Changing a minibinder against beta-phosphoglucomutase, step by step

Our target was beta-phosphoglucomutase from Metamycoplasmataceae.

The target's sequence: MKIKGLIFDLDGIITDTAQLHFLAWKQSLLAENIDFSETENAQLKGLSRKETLRAILELKNLTWDEQKIDTVCFKKNEIYLKLLENLNKDHLLPGILDLLTSAKSKKLKIALASSSLNAPLILEKLGIIAFFDYIADPKKIKKPKPAPDIFLLASEGLSLNPENCIGFEDSLSGFLSIKSAKMRSVVVSLDQFSEFNQADFWFSSTDQLKIDHILTVLNS

The starting minibinder, 64 residues long: MRRFELFSEEMRRELRRYASSPEIRKKYGPDAEEFVDRKADNVDYGQFLDWEPEEIVEFFLRSQ

The predicted pose of the binder on its target:
Amino acid sequence: MKIKGLIFDLDGIITDTAQLHFLAWKQSLLAENIDFSETENAQLKGLSRKETLRAILELKNLTWDEQKIDTVCFKKNEIYLKLLENLNKDHLLPGILDLLTSAKSKKLKIALASSSLNAPLILEKLGIIAFFDYIADPKKIKKPKPAPDIFLLASEGLSLNPENCIGFEDSLSGFLSIKSAKMRSVVVSLDQFSEFNQADFWFSSTDQLKIDHILTVLNS
Amino acid sequence: MRRFELFSEEMRRELRRYASSPEIRKKYGPDAEEFVDRKADNVDYGQFLDWEPEEIVEFFLRSQ
């Protein structure tokens, strides 16, 4: 079985938008005379925009009415979008530009399987959209991760069978999506989920992604 | 560590409010609210950080 396509998730693989979300909170809260630290932000994983703000207010012993909460959440999102406009190649995770460049030199097809509605803008601002032969539209699938839909849409967009593709993910739900799609799997994560032992590769950092090594193992 | 990031009760309430609107009930049927609420139980929220609640509800209901 020969690998012909690479299918990437965006966050945690290509770039880290979590830092941009933090900076947007920090800036929007500073306008309200609230200091918000990176240490505080690290405690607030996996929350919606509104819930993140409620958790921050609780940490600061503050209470706002719903109108104020809605207004500041809107402002935070506006700032986040402005930060996306300022993305550039320096925001690529380590080794990703080299990986994409090497993949293209080997004539591999490249797609994105991201749930982000901002994915095309992000790829453009990072200066890497030209590497991508296909960007799967998350609004066109029926079931989100961990269902295989987004990765299957991506492989279809490349005109490749799933078994000729490698999926790259950093999350448990994303890895399960790749496995359900019956693709080869590369996980990049410090999280210690036992399911990651079923990945073809499990790395701790994106700078460990070397396409020659991966292809040698998977094409042997 | 949790296997998936969960939808909060506040977010689920927002989804239910939109899913119970006359427009959505007419388009997707009277069970829309319950279907959306059930889908939120089984889905990793982290993938929807860029989505507005209305977009999430429409997305879930297309899978009906």

Every structure and every effect on binding that I describe was predicted by computer, and none was measured.

The starting design was our first parent, and the first step put arginine in place of its Trp51. That tryptophan hydrogen-bonded to the backbone of target Ser115 and lay against Leu117, Pro138 and Lys139. With arginine, the binder was predicted to hold the target less firmly, so the parent stayed. No reliable bound structure emerged. Perhaps a flexible, positive side chain was a poor substitute for a flat ring beside a lysine.

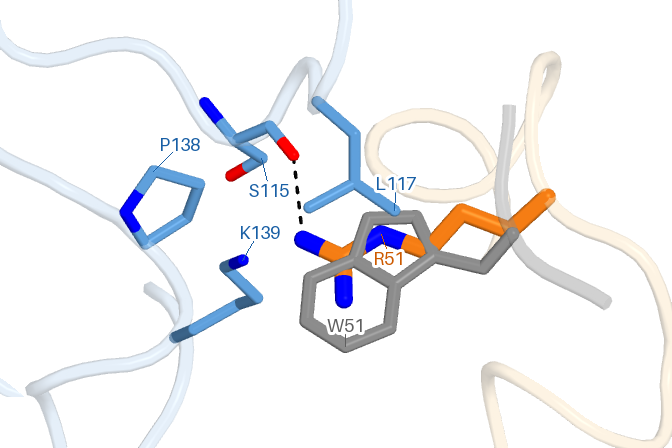
Arginine in place of Trp51 beside target Ser115, Leu117, Pro138 and Lys139, with the old side chain gray, the new one orange and target residues blue. Dashes in these pictures mark polar contacts in a single prediction; the description keeps to bonds found in a majority of the models.

Next came isoleucine in place of Arg25, in the binder's second helix, which had no lasting contact with the target. Predicted binding stayed level, and the change was not kept. Isoleucine made no steady contact either, and binder Met1 slipped off target Asp191 at no apparent cost.

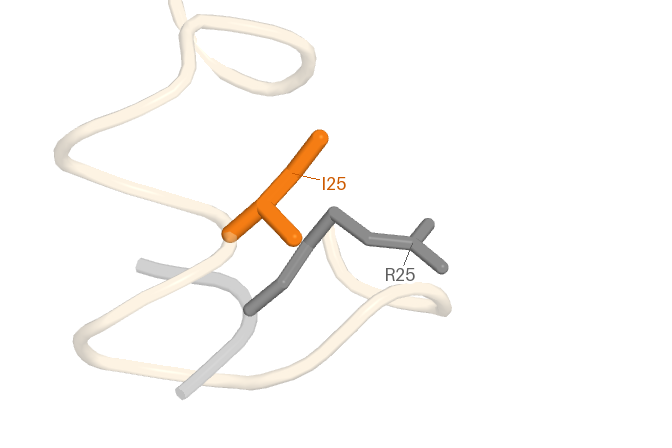
Isoleucine in place of Arg25, with no target residue near enough to draw.

Step three put isoleucine in place of Trp51, the loop residue lying against target Leu117, Pro138 and Lys139. The computed affinity declined sharply, and the variant, which could not be placed with confidence, was dropped. Being hydrophobic was evidently not enough: isoleucine lacks both the broad ring and the NH that can bond to the target's backbone.

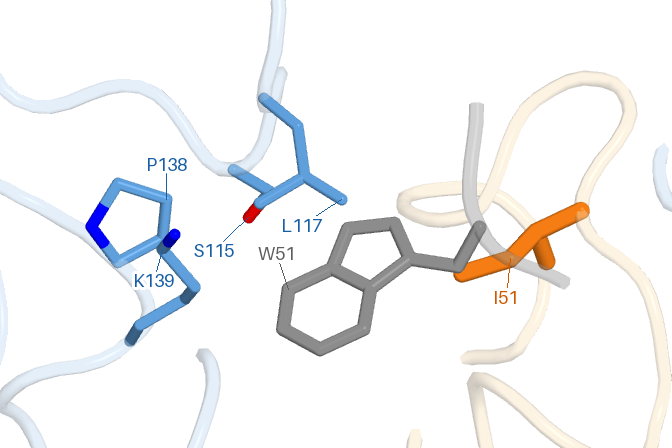
Isoleucine in place of Trp51, with target Ser115, Leu117, Pro138 and Lys139.

Step four combined valine in place of Phe48, valine in place of Phe59 and glutamate in place of Ser63. Both binder rings rested on target Pro144, Phe59 also met Ile141, and the serine lay against Lys142. Modelled binding was far worse than the parent's, and the set was discarded. The bound arrangement was uncertain. Shrinking the rings may have uncovered the proline, but I cannot single out one change.

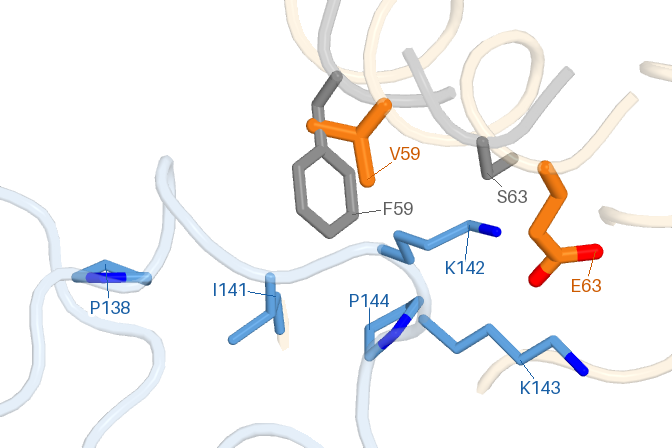
Valine in place of Phe59 and glutamate in place of Ser63, near target Ile141, Lys142 and Pro144.

Then came aspartate in place of Gln47, a binder loop residue that hydrogen-bonded to target Ser115 and the backbone of Lys145. With aspartate, the binder was predicted to hold the target more firmly, and this became the parent. Asp47 gave up those bonds, still touched Ser115, and bonded to target Ser173, while binder Asp44 lost its own bond to that serine. A short carboxylate here may have been the better partner for the hydroxyl.

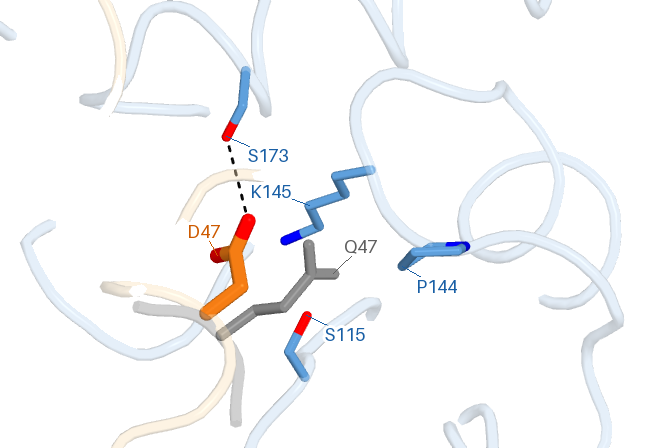
Aspartate in place of Gln47, with target Ser115, Pro144, Lys145 and Ser173.

On this new parent, step six again put isoleucine in place of Trp51, whose contacts with target Ser115, Leu117, Pro138 and Lys139 were unchanged. Predicted binding fell steeply, and tryptophan stayed. Once more there was no dependable complex, which suggests that Asp47 could not make up for the missing ring.

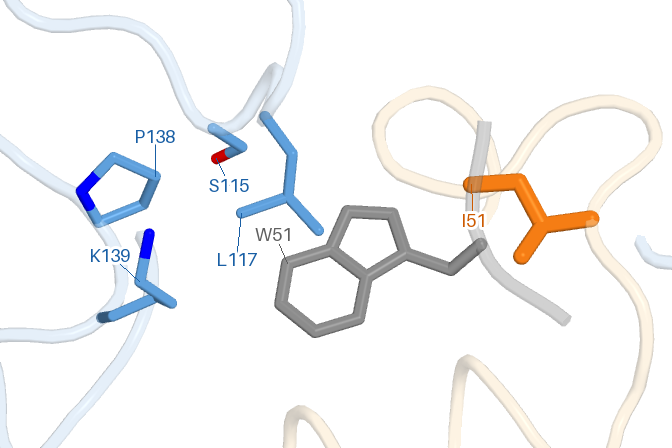
Isoleucine in place of Trp51, beside target Ser115, Leu117, Pro138 and Lys139.

Step seven brought histidine in place of Glu14, leucine in place of Asp50 and alanine in place of Glu55. In the parent, Glu14 bonded to target Ser48, Asp50 bonded to target Ser116 and Asn118, and Glu55 formed a salt bridge with target Lys139. For this variant, the expected affinity declined greatly, and it was set aside. It had no trustworthy position on the target, and losing any of those polar links could have contributed.

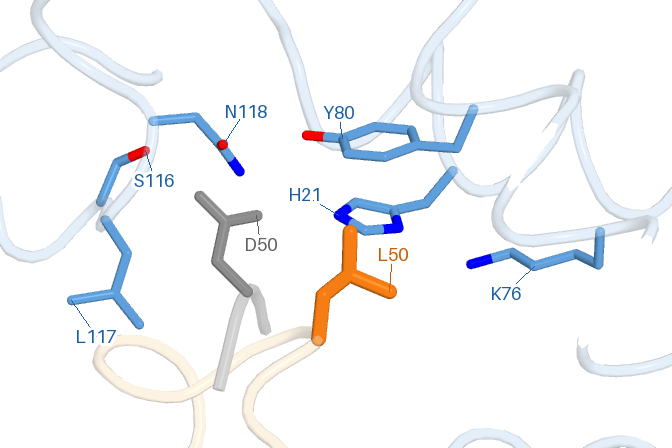
Leucine in place of Asp50, with the variant laid onto the earlier design's pose, near target His21, Tyr80, Ser116 and Asn118.

Now consider threonine in place of Met11, in the binder's first helix, where methionine leaned on target Leu47 and Ser48. Predicted binding was far better than the parent's, and the change was carried forward. Thr11 hydrogen-bonded to the backbone of target Gly46 and Ser48. Binder Tyr45 also gained a bond to the Ser48 backbone, and binder Glu5 settled against Gly46. My reading is that a small hydroxyl-bearing residue suited this loop's exposed backbone and let its neighbours fit closer.

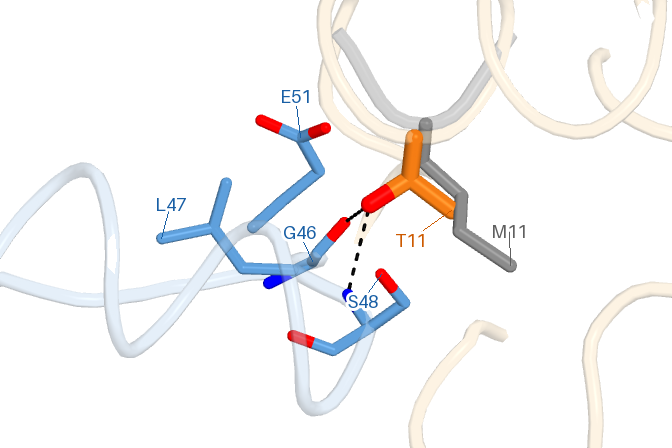
Threonine in place of Met11, with target Gly46, Leu47, Ser48 and Glu51.

Step nine put tyrosine in place of Phe35, a residue of the binder's third helix with no persistent target contact. The modelled binder held the target just as firmly, and the parent was retained. The added hydroxyl found no steady partner on the target, which probably explains the indifference.

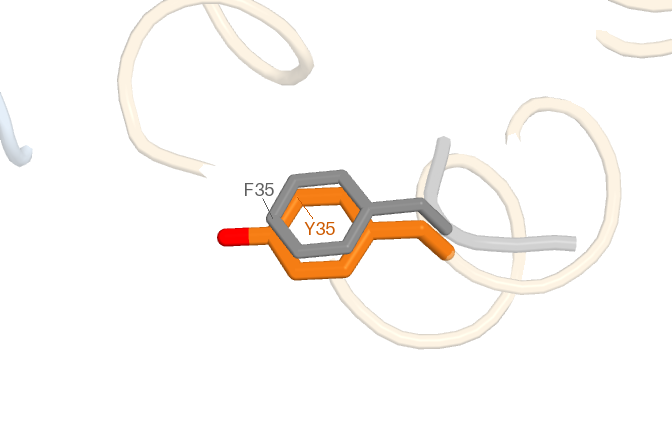
Tyrosine in place of Phe35, with no target residue close enough to show.

Step ten put serine in place of Leu6, a binder loop residue that only grazed target Gly46. With serine there, computed binding fell, so leucine remained. Serine brushed the same glycine, and the contacts do not explain the loss.

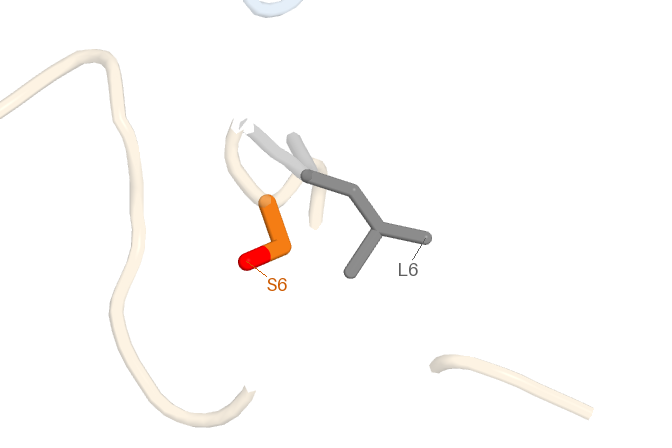
Serine in place of Leu6, with no target residue within drawing range.

Next was leucine in place of Asp50 alone, at the binder loop position that bonded to target Ser116 and Asn118. The predicted affinity declined steeply, and the change was rejected. No convincing complex formed. Leucine's side chain cannot hydrogen-bond, so it probably left this polar patch unsatisfied. That could have sufficed for the loss in step seven, though it does not clear the other changes made there.

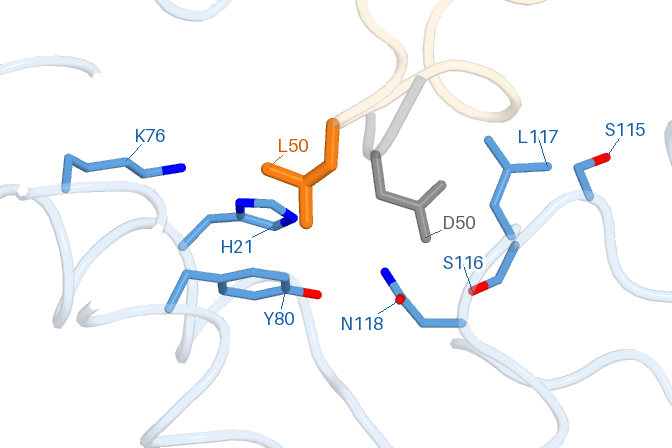
Leucine in place of Asp50, overlaid on the earlier design's pose, with target His21, Tyr80, Ser116 and Asn118.

Step twelve combined serine in place of Glu10, methionine in place of Lys39 and glycine in place of Ser63. Glu10 had lain against target Glu51, Lys39 had skimmed target Lys143, and Ser63 had rested on target Lys142. Modelled binding was better than the parent's, and all three changes were kept. Ser10 hydrogen-bonded to Glu51, Met39 reached target Pro144, and Gly63 hardly met Lys142. Relief of like-charge repulsion and the new contacts were plausible gains, but no change was tested alone.

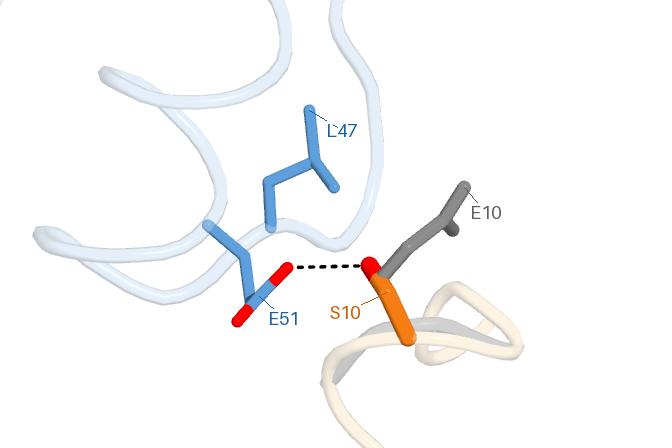
Serine in place of Glu10, with target Leu47 and Glu51.

Then came tryptophan in place of Ser8, a binder loop residue that hydrogen-bonded to the backbone of target Gly46 and touched Leu47. With tryptophan, the binder was predicted to hold the target much less firmly, and serine stayed. The bond between the backbones survived, and the ring lay on Gly46 and Leu47, but the serine's side-chain bond was gone. Farther off, binder Asp44 left target Ser173 and binder Trp51 left target Lys139, so the bulk may have shifted the whole binder.

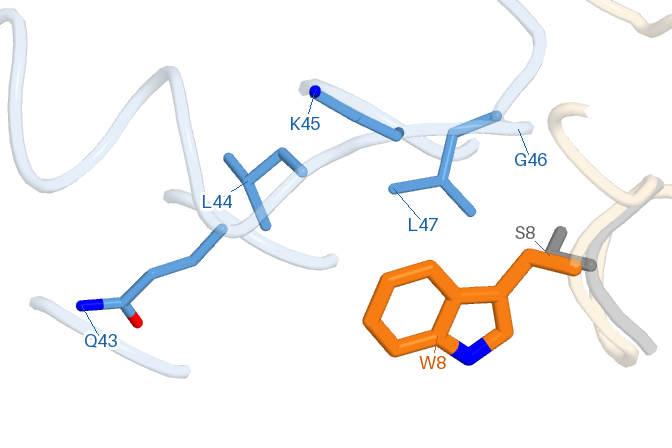
Tryptophan in place of Ser8, beside target Lys45, Gly46 and Leu47.

Step fourteen introduced glutamine in place of Glu5, asparagine in place of Phe7 and glutamate in place of Leu49. Glu5 had lain along target Lys45 and Gly46, bonding to the glycine's backbone. Phe7 had just brushed that glycine, and Leu49 had rested on target His21. With these changes, predicted binding fell a long way, and none was kept. The structure was too uncertain to read, so disruption at either target site remained possible.

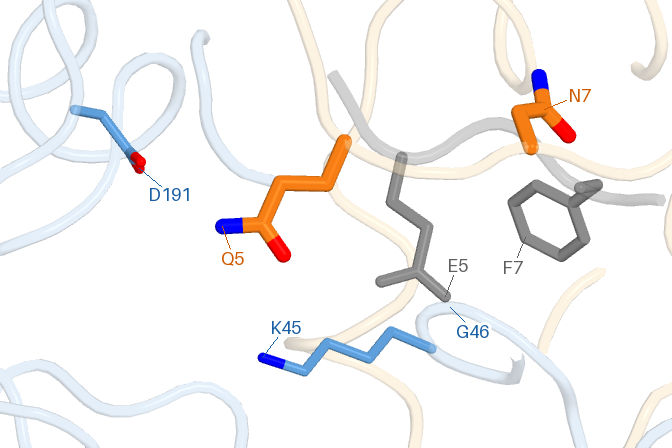
Glutamine in place of Glu5 and asparagine in place of Phe7, with target Lys45, Gly46 and Asp191.

Step fifteen brought tryptophan in place of Glu14, phenylalanine in place of Met39 and leucine in place of Asp50. In the parent, Glu14 bonded to target Ser48, Met39 touched target Pro144, and Asp50 now bonded to target His21 and Tyr80 as well as Ser116 and Asn118. The computed affinity declined heavily, and the parent stood. No credible placement emerged. Leucine at position 50 had been very costly alone, so we learned little about the two aromatics.

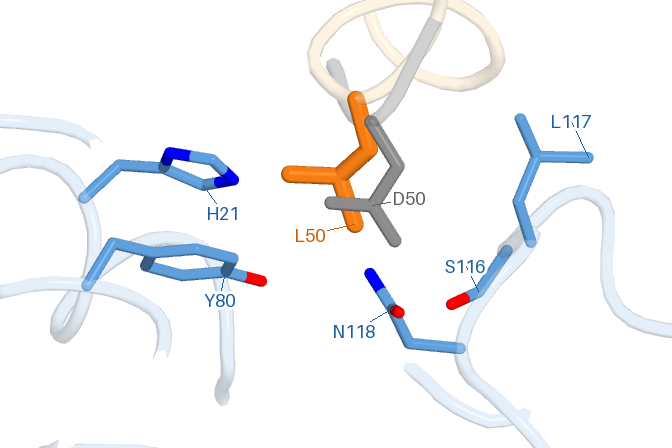
Leucine in place of Asp50, superimposed on the earlier design's pose, among target His21, Tyr80, Ser116 and Asn118.

Next came histidine in place of Leu6, which lightly touched target Lys45 and Gly46. Expected binding was on par with the parent's, and leucine was retained. Histidine made the same glancing contacts. Since serine had fared worse here, side-chain size may have mattered to the shape of the binder's own loop.

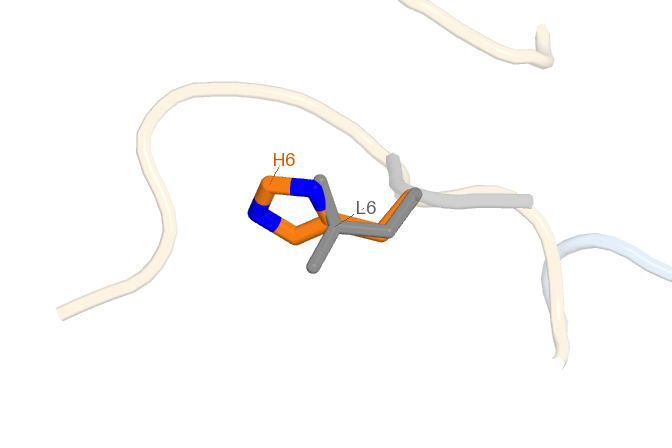
Histidine in place of Leu6, with no target residue near enough to appear.

Step seventeen put proline in place of Glu5, which lay against target Lys45 and bonded to the backbone of Gly46. With proline, the modelled binder held the target far less firmly, and the change was dropped. Proline made no steady contact. Binder Arg3 and Phe4 lost touch with target Phe193 and Leu176, respectively, and binder Tyr45 lost its bond to target Ser48, although binder Ser8 and Asp44 gained contacts. Proline is rigid and has no backbone NH, so it probably reshaped the loop.

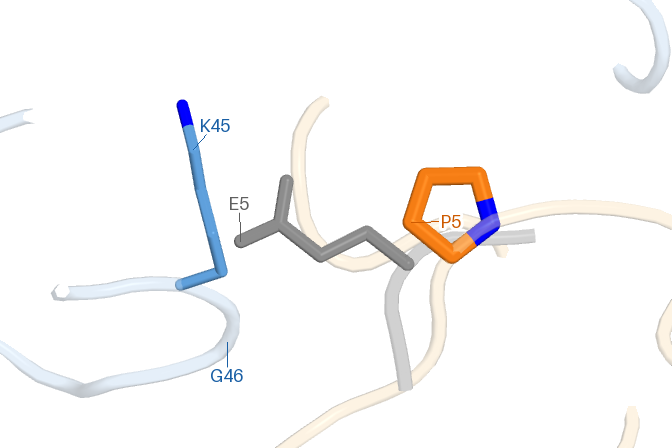
Proline in place of Glu5, with target Lys45 and Gly46.

Step eighteen put tyrosine in place of Glu14, which bonded to target Ser48 and sat against the like-charged target Glu51. Predicted binding stayed level, and the parent was kept. Tyrosine made no lasting contact, so losing a hydrogen bond and losing a repulsion may have cancelled out.

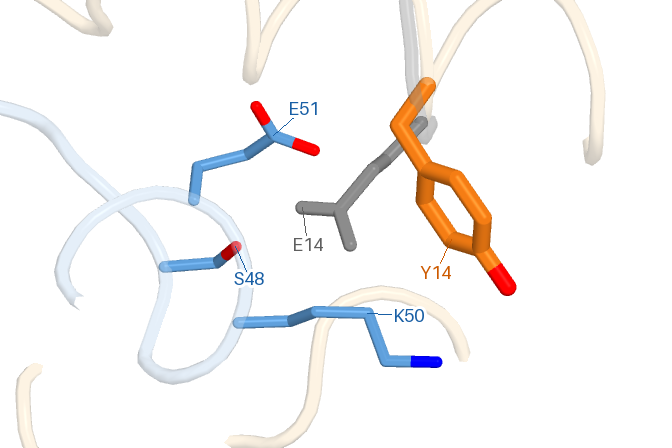
Tyrosine in place of Glu14, near target Ser48, Lys50 and Glu51.

The best design, then, came from step twelve. It carried Ser10, Thr11, Met39, Asp47 and Gly63, had a confidently modelled interface, and was predicted to bind far better than the start.

Its sequence: MRRFELFSESTRRELRRYASSPEIRKKYGPDAEEFVDRMADNVDYGDFLDWEPEEIVEFFLRGQ

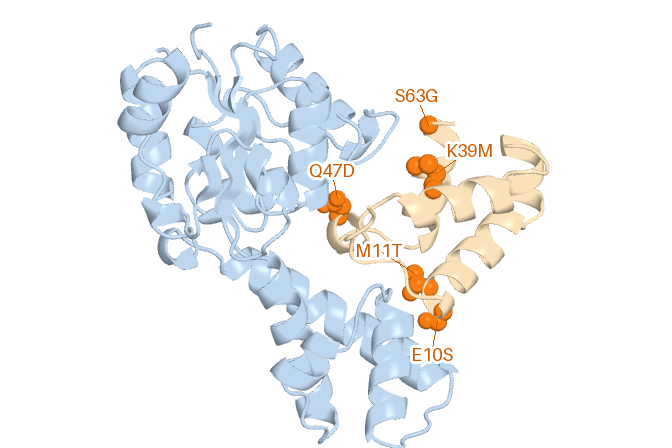
The whole final complex, with the target pale blue, the binder pale orange and side chains that differ from the start as orange spheres.

So what did this target want? Along its loop from Lys45 to Ser48, the predictions favored small hydroxyl-bearing residues that could bond to backbone, namely binder Ser8 and Thr11, with Glu5 lying alongside. Around target Ser115 to Asn118, they favored aspartate at binder position 50 for hydrogen bonds and tryptophan at 51 for broad packing, with aspartate at 47 reaching target Ser173.

Less certainly, because the changes came in groups, they favored hydrophobic cover for target Pro144 from binder Met39, Phe48 and Phe59, and a neutral hydrogen-bonding residue at binder position 10, facing target Glu51. Binder positions 14, 25 and 35 tolerated the single changes tried. The predictions argued against proline at 5, serine at 6, bulk at 8, a greasy side chain at 50, and giving up the tryptophan ring at 51.